Reading a designed binder against a MarR-family regulator

The target is a DNA-binding MarR family transcriptional regulator from Burkholderiales. Every effect on binding described here was computed by scoring interfaces from a structure prediction model, and so were the structures; nothing was measured.

Target sequence: MAETTNETQSRRSEYANYLTFKLDLLKAEMLGDANELYRREVGLDVRSLRLLRAICDNPGVTATGLREMTLVEKTAISKVLAELLALKLIRRSPHRSDARLLQLWPTPRGKKLRATSDVIGHALESSMLSVLTQAEQDHLNLLLDKLTDKLLANGGKPAARVKSP
Starting binder, a minibinder of 84 residues: MRFLEELANMPPEAAADLARFAARMIRRAAKRGDPSFDKFLDSLRKILDSLISNNPDAEPFLRRDGDDDDDDDDDDDDFFVYDV

Predicted structure:
């Protein structure tokens, strides 16, 4: 008898309609699948790849700028940067005016790994979104952009803007 | 598909490296035979097609690594995508 299964599903109704809960659930599921595949194929998890991508998109960024644009905790950033340096995916140079201020640059290997990881990320996202028609995907993006623009206009800094060099 | 168009502007050798990677991922997923990967495979095939179609100069570079496409004798758990 499957009565227990039905009652478990009905309990979702208390918070099921909240947008923030739906977004948290989707993000958790997407990150779980992504981390497993990224670790296997490229040796990094999503957090490390986010920092690599940010450095690829903003060559010369300082660690302070990186913390501000990614909103990752200070200790986690230091750990990830040490990992990326050890793997030779980024390099650092002292700022000419302050040697304690380090600028971060992607290496050719880091750019290649970033591009490889983008293939995986695009395929994963496309697979997950395949339950939606293209029109539904476009509409969802439009609605999310409207919400994001309102929230940023009300006093937040823009989310990190990715500029390709 | 702005991501794919940005990657299509890569130098031909870099585009070939990505195409070889996509092809390897397709072969690995297809060998497992798990239908839950069908949409993931479809997306990888579209990426591979886009890389080849937008980078015709990349084809000669693809042939340079023709020996290690789905070769299980490759030491893939001992070779890292990166150096430590």
């Amino acid at each position: 008898m499957a009565e227990t299964t039905n009652e478990t599903q009905s309990r979702r109704s208390e918070y099921a309609n909240y947008l923030t809960f739906k977004l948290d659930l989707l993000k958790a599921e997407m990150l779980g699948d992504a981390n497993e595949l990224y670790r296997r194929e490229v040796g990094l998890d999503v957090r490390s790849l986010r920092l690599l991508r940010a450095i690829c998109d903003n060559p010369g960024v300082t660690a302070t700028g990186l913390r501000e644009m990614t909103l990752v905790e200070k200790t986690a950033i230091s750990k990830v940067l040490a990992e990326l340096l050890a793997l030779k995916l980024i390099r650092r140079s002292p700022h000419r005016s302050d040697a304690r201020l380090l600028q971060l640059w992607p290496t050719p290997r880091g750019k290649k790994l970033r591009a490889t990881s983008d293939v995986i990320g695009h395929a994963l996202e496309s697979s997950m979104l395949s339950v939606l028609t293209q029109a539904e995907q476009d509409h969802l993006n439009l609605l999310l952009d409207k919400l994001t623009d309102k929230l940023l206009a009300n006093g937040g800094k823009p989310a990190a803007r990715v500029k390709s060099p | 598909m702005r991501f794919l168009e940005e990657l299509a502007n890569m130098p031909p050798e870099a585009a070939a490296d990505l195409a070889r990677f996509a092809a390897r991922m397709i072969r690995r997923a297809a060998k497992r035979g798990d239908p839950s990967f069908d949409k993931f495979l479809d997306s990888l095939r579209k990426i591979l097609d886009s890389l080849i179609s937008n980078n015709p100069d990349a084809e000669p570079f693809l042939r340079r690594d023709g020996d290690d496409d789905d070769d299980d004798d490759d030491d893939d758990d001992d070779f890292f995508v990166y150096d430590v």

How does the starting design sit? Three binder helices lie against helical parts of the target. From helix 1, F3 rests against the target's D118, V119 and H122. From helix 2, L18 touches A115 and V119, F21 meets T116, V119 and I120, and M25 reaches L37, E41 and I120. Two charged pairs flank them: binder D17 with target K112, and binder R28 with target E41. From helix 3, F40 contacts L37, A123 and L124, S43 and L44 both touch A123, I47 meets V119 and H122, and K39 lies along S127 and S130. Near the end of the chain, Y82 touches G43. This is the first incumbent, the design each mutant must beat.

1. What happens if the binder takes F to N at position 3, L to S at position 4, I to W at position 47 and V to R at position 81? The mutant is inferior by the score, and the incumbent stays. F3 had touched D118, V119 and H122, while N3 holds nothing on the target. W47 keeps I47's contacts with V119 and H122, and positions 4 and 81 touch nothing before or after. Losing the aromatic ring at position 3 may matter, but four edits came together and the pose moves too.

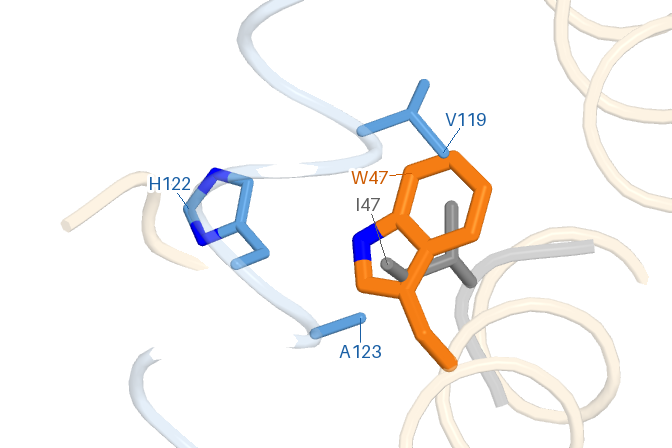
I to W at position 47 of the binder, with the old side chain gray, the new one orange and target residues V119, H122 and A123 blue. In every panel, a dashed line is a polar contact in that particular model; the text goes by what most predictions agree on, which may be fewer bonds.

2. Now leave helix 1 alone, and make F to Y at position 21 with I to L at position 47. Does the interface hold? The modelled interface deteriorates badly, so neither edit is kept. F21 had sat against T116, V119 and I120, and I47 against V119 and H122. The model finds no dependable placement for this mutant, so there are no new contacts to explain the fall, nor to divide it between the two edits.

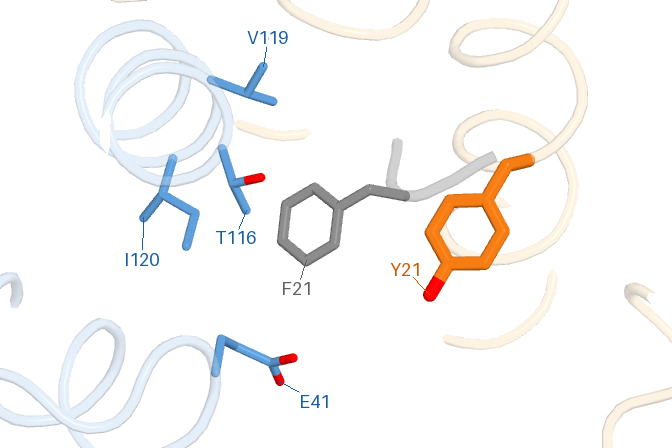
F to Y at position 21, with the mutant laid onto the earlier design's pose near target residues E41, T116, V119 and I120.

3. Suppose L becomes M at position 44 and I becomes L at position 47, two swaps of one greasy side chain for another. How much can that change? Predicted affinity falls a long way, and the incumbent remains. M44 keeps A123 and adds V119, but L47 keeps V119 and loses H122. The pose also shifts, and D17 gives up both its contact and its salt bridge with K112. The lost charge pairing probably contributes, though the two edits cannot be separated.

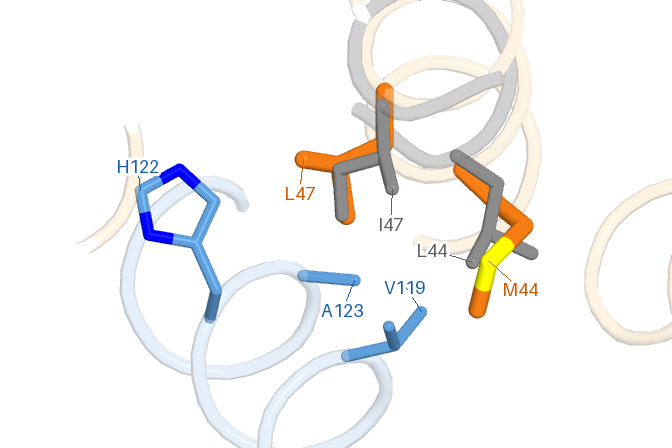
L to M at position 44 and I to L at position 47, beside target residues V119, H122 and A123.

4. What does the tail contribute? Take Y to R at position 82. By the score the mutant is about level with the incumbent, which keeps its place. Y82 had touched the target's G43, and R82 has no lasting contact. The likely inference is that this touch was worth little.

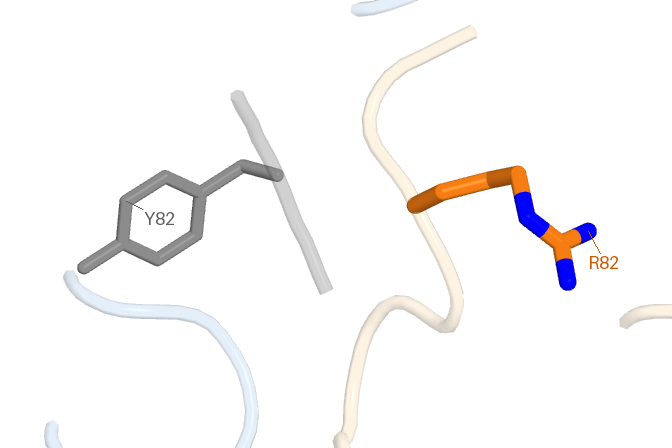
Y to R at position 82, with the old binder laid onto the new pose and no target residue close enough to be drawn.

5. And if the ring stays but its hydroxyl goes, with Y to F at position 82? Predicted affinity is again essentially unchanged, and the edit is not carried forward. F82 leaves G43 and rests against D33, while D17 loses its packing against K112. A greasy ring gains little beside an acid, which may be why the new contact brings no clear benefit.

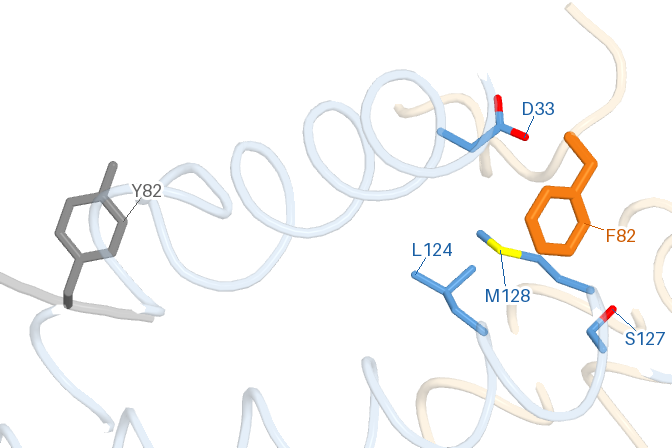
Y to F at position 82, with the old binder laid onto the new pose near target residues D33, L124, S127 and M128.

6. Consider four edits at once: F to K at position 3, F to L at position 21, L to H at position 44 and D to H at position 83. Where does that leave the binder? It is expected to have greatly reduced affinity, and the incumbent stands. Three of these positions had greasy contacts: F3 with D118, V119 and H122, F21 with T116, V119 and I120, and L44 with A123. D83 touched nothing. Putting polar or charged groups at positions 3 and 44 may disturb that greasy surface, but with no reliable pose the contacts cannot confirm it.

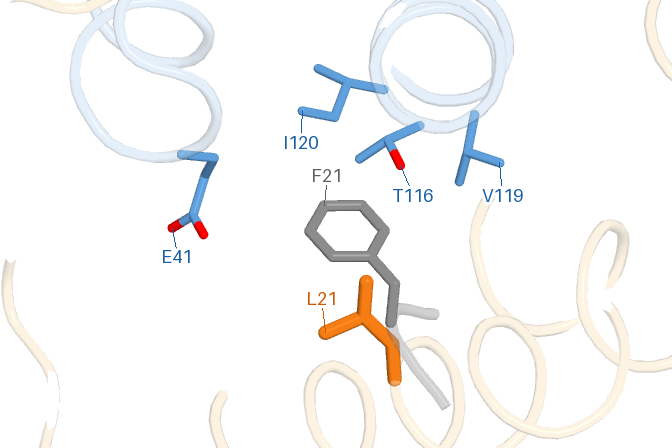
F to L at position 21, with the mutant laid onto the earlier design's pose near target residues E41, T116, V119 and I120.

7. Here is a single edit, M to F at position 25, in the middle of helix 2. Can a ring replace a flexible chain? The mutant is far inferior by the score, and M25 stays. That methionine had touched L37, E41 and I120. No trustworthy pose replaces it, but a rigid ring may simply fit this spot poorly.

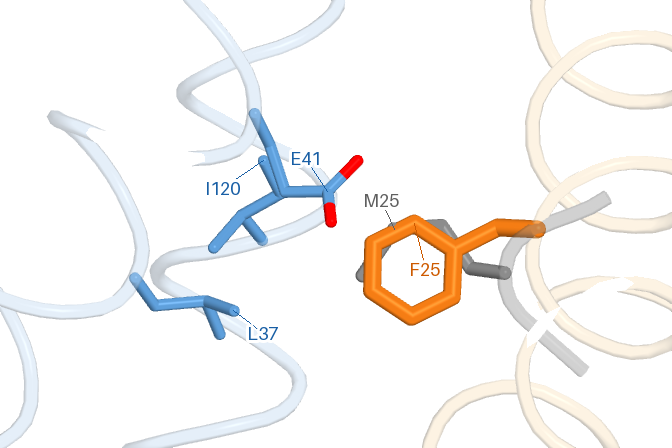
M to F at position 25, beside target residues L37, E41 and I120.

8. Would a ring with a hydroxyl do any differently, as in M to Y at position 25? The modelled interface again deteriorates severely, and the incumbent is kept. The contacts at stake are the same: L37, E41 and I120. The model is again unsure where the binder sits, and the bulk and stiffness of the ring remain the plausible reason.

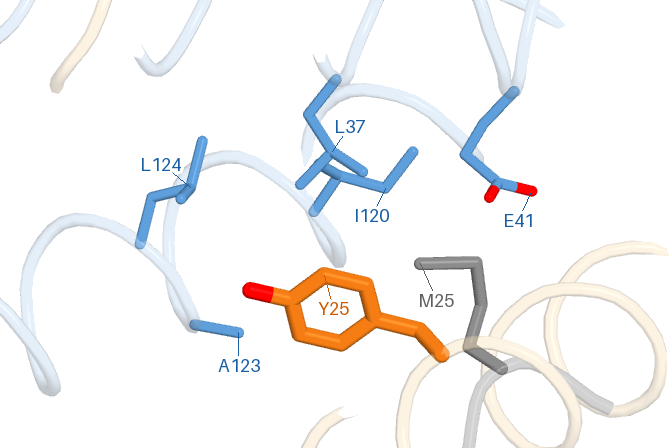
M to Y at position 25, beside target residues L37, E41, I120, A123 and L124.

9. Next, a position that touches nothing: A to E at position 29. What can an acid find there? This mutant is superior by the score and becomes the incumbent, carrying E29 forward. The new side chain forms a salt bridge with the target's R40, although it also lies near E41, which has the same charge. The pairing with R40 probably outweighs that repulsion, though the pose shifts as well.

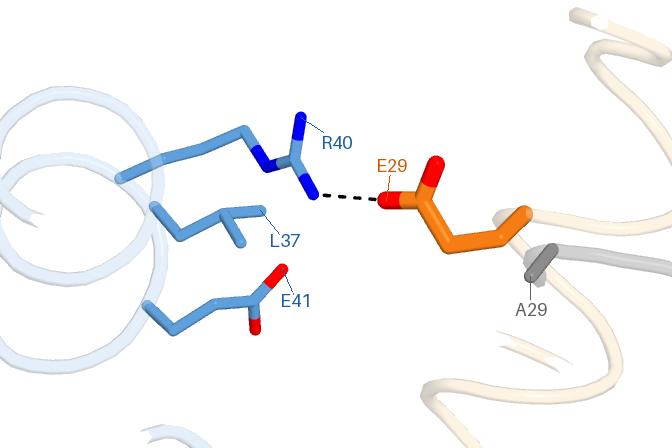
A to E at position 29, beside target residues L37, R40 and E41.

10. In this new incumbent, F21 touches E41, T116, V119 and I120, and F37 touches L37. What follows from F to K at position 21 and F to I at position 37? Predicted affinity drops steeply, and both edits are dropped. A charged lysine is a poor match for V119 and I120, which may be part of the cause. Without a settled pose, neither edit can be singled out.

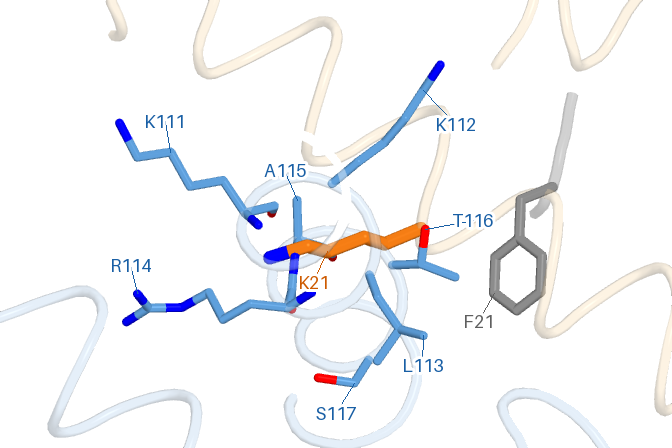
F to K at position 21, with the mutant laid onto the earlier design's pose near target residues K111, K112, L113, R114, A115, T116 and S117.

11. Is there room for something larger one turn earlier, with L to F at position 18? The edit is expected to reduce affinity greatly, so L18 remains. Leucine had touched A115 and V119, and phenylalanine keeps only A115. Nearby, F21 loses E41 and V119. The larger ring probably crowds the helix away from V119.

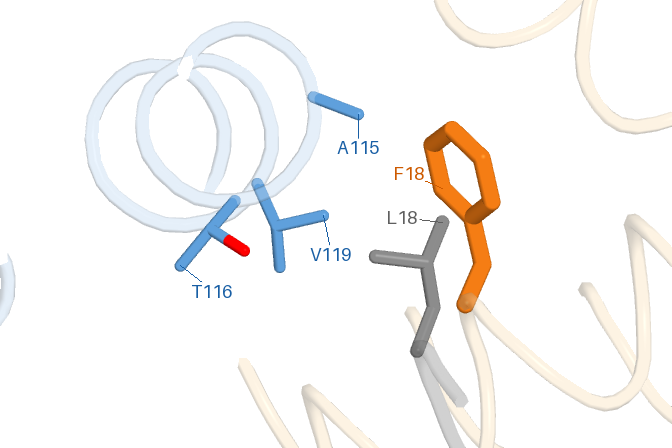
L to F at position 18, beside target residues A115, T116 and V119.

12. Take M to H at position 25, F to I at position 40, S to L at position 43 and L to Q at position 44. What becomes of the core? The modelled interface worsens drastically, and the incumbent is untouched. M25 had met E41 and I120, F40 had met L37, A123 and L124, and S43 and L44 had both met A123. All four contact positions change together and the pose is unreliable, so the contacts cannot say which edit matters most.

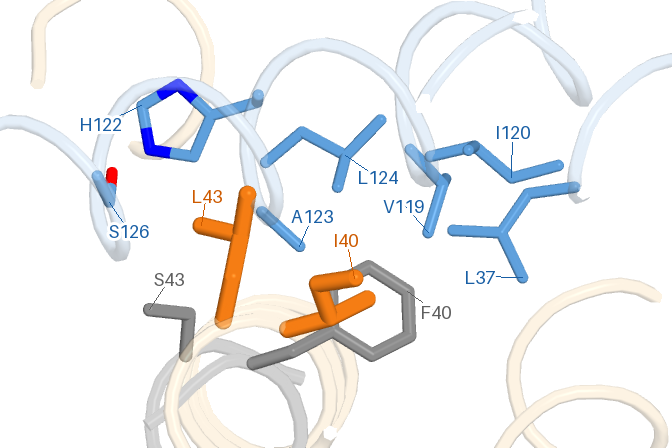
F to I at position 40 and S to L at position 43, with the mutant laid onto the earlier design's pose near target residues L37, V119, I120, H122, A123, L124 and S126.

13. Another set of four: F to Y at position 21, F to W at position 40, S to D at position 43 and I to V at position 47. Do these closer relatives fare differently? By the score this mutant is far inferior, and none of its edits is kept. I47 now touches A123 as well as V119 and H122, so the set again covers much of the contact surface. An acid beside A123 gains no obvious partner, but with no firm pose that remains a guess.

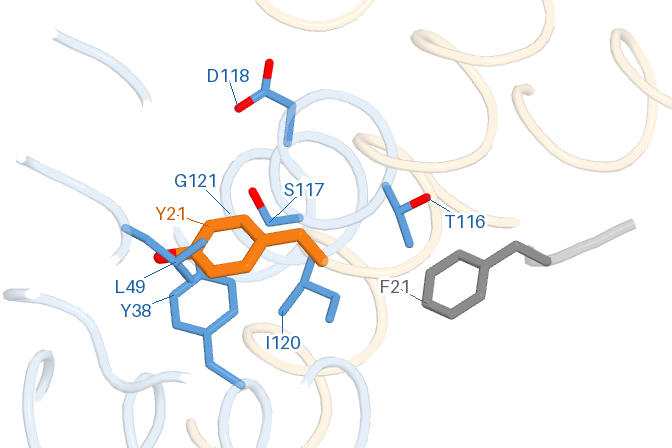
F to Y at position 21, with the mutant laid onto the earlier design's pose near target residues Y38, L49, T116, S117, D118, I120 and G121.

14. What if charge changes at both ends, with F to E at position 3, F to L at position 21, E to L at position 29 and K to D at position 39? Predicted affinity falls heavily, and the incumbent stays. E3 would put an acid near the target's D118, and L29 cannot pair with R40. Either could hurt, but the binder's placement is too uncertain to choose between them.

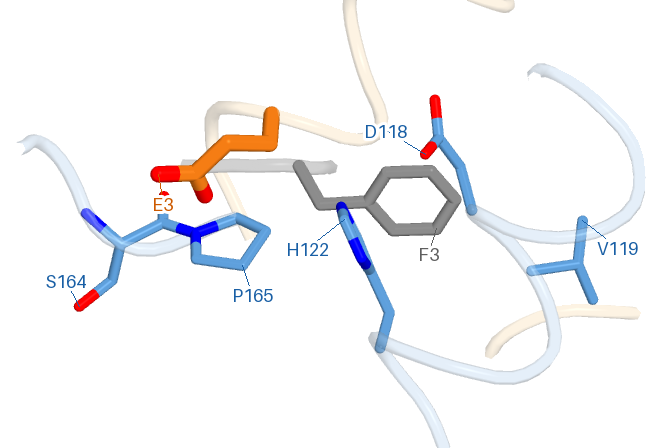
F to E at position 3, beside target residues D118, V119, H122, S164 and P165.

15. Now pair F to Y at position 3 with L to A at position 44. Which way does the balance tip? The modelled interface improves, and both edits join the incumbent. Y3 keeps D118 and H122 but not V119, and A44 has only a faint touch on A123. Elsewhere E29 now also rests against L37 and E41, R32 reaches R40, and F21 gives up E41 and V119. The gains around E29 may outweigh the losses, but neither edit can claim the credit alone.

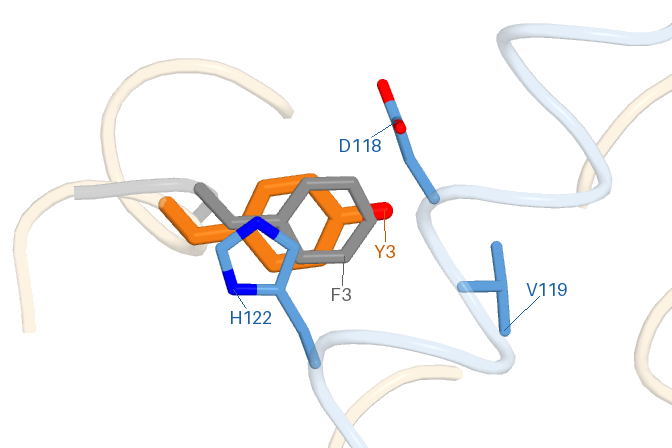
F to Y at position 3, beside target residues D118, V119 and H122.

16. Can helix 3 do without its lysine, with K to G at position 39 and I to M at position 47? The mutant is inferior by the score, and the incumbent holds. K39 had only light contact with S127, S130 and V131, and G39 makes a hydrogen bond to S127 through its own backbone, as F40 now does. M47 keeps V119, H122 and A123. As the pose shifts, D34 comes near the target's E36, and that repulsion between acids may offset the new bonds.

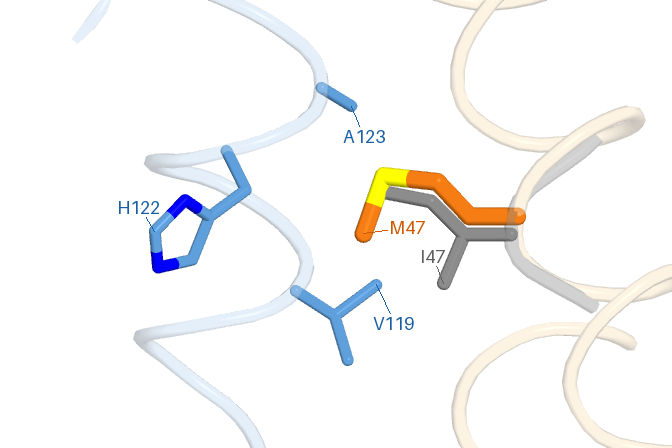
I to M at position 47, beside target residues V119, H122 and A123.

17. What if E29's charge is reversed, with E to K at position 29, alongside I to V at position 47, F to Y at position 80 and V to A at position 81? Affinity is predicted to be much lower, and all four edits are discarded. E29 had paired with R40 and rested against L37 and E41. Lysine would set like charge against R40, a plausible cause. Positions 80 and 81 had touched nothing, and the pose is too doubtful to say more.

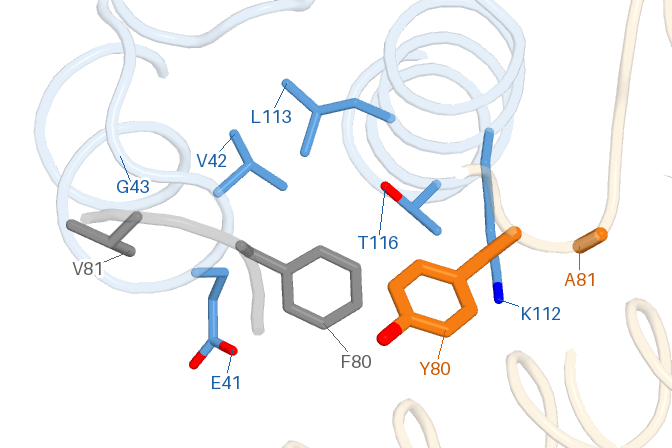
F to Y at position 80 and V to A at position 81, with the mutant laid onto the earlier design's pose near target residues E41, V42, G43, K112, L113 and T116.

18. Finally, E to D at position 5, F to N at position 21, S to R at position 36 and F to D at position 79. What do they do together? This mutant is superior by the score and becomes the incumbent with all four edits. N21 keeps only a slight touch on T116, where F21 had met T116 and I120. R36, by contrast, forms salt bridges with the target's D33 and E36, and Y3 regains V119. Positions 5 and 79 touch nothing before or after. The new charge pairs are the likeliest help, but no mutant tests them alone.

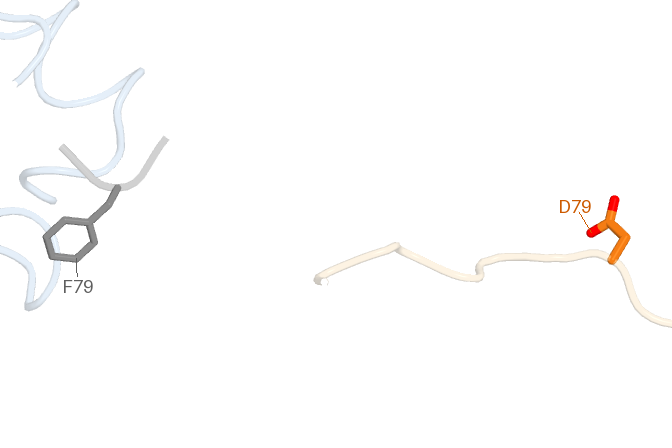
F to D at position 79, with the old binder laid onto the new pose and no target residue close enough to be drawn.

That last mutant is the overall best, and its predicted affinity is far above the starting design's. It carries Y3, D5, N21, E29, R36, A44 and D79.

Final binder: MRYLDELANMPPEAAADLARNAARMIRREAKRGDPRFDKFLDSARKILDSLISNNPDAEPFLRRDGDDDDDDDDDDDDDFVYDV

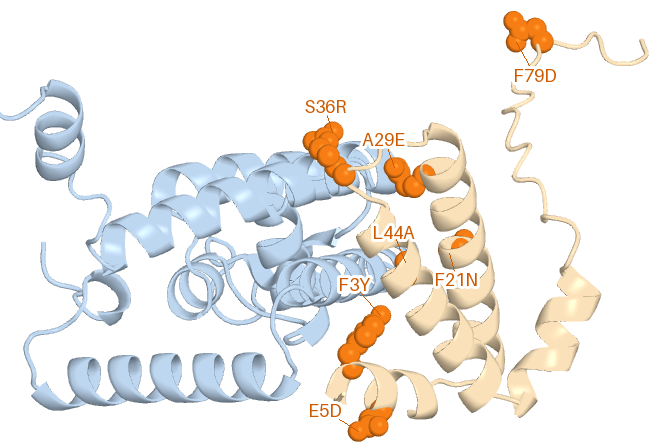
The whole final complex, with the target pale blue, the binder pale orange and the side chains that differ from the start shown as orange spheres.

So what does this target want from a binder? The predictions favor a greasy core with matched charges at its edge. In the core, L18 meets A115 and V119, M25 meets E41 and I120, F40 meets L37, I120, A123 and L124, and I47 meets V119, H122 and A123. The evidence is firmest for L18 and M25, where single edits to larger or stiffer rings cost a great deal. F40 and I47 were changed only in company, but no mutant that altered either was an improvement.

At position 3, the predictions favor an aromatic side chain: Y3 touches D118, V119 and H122 and bonds to V119's backbone, while N, K and E appear only in losing sets. At the edge, an acid at position 29 suits R40, the clearest single gain, and a base at position 36 suits D33 and E36, though that edit came with three others. R28 keeps its pairing with E41.

What should be avoided? Bulky rings at positions 18 and 25, and probably a basic residue at position 29, facing R40. Position 21 calls for caution: Y, L and K all appear in losing sets, yet N sits in the best design, so a large greasy residue is not strictly needed there. Position 82 seems to matter little.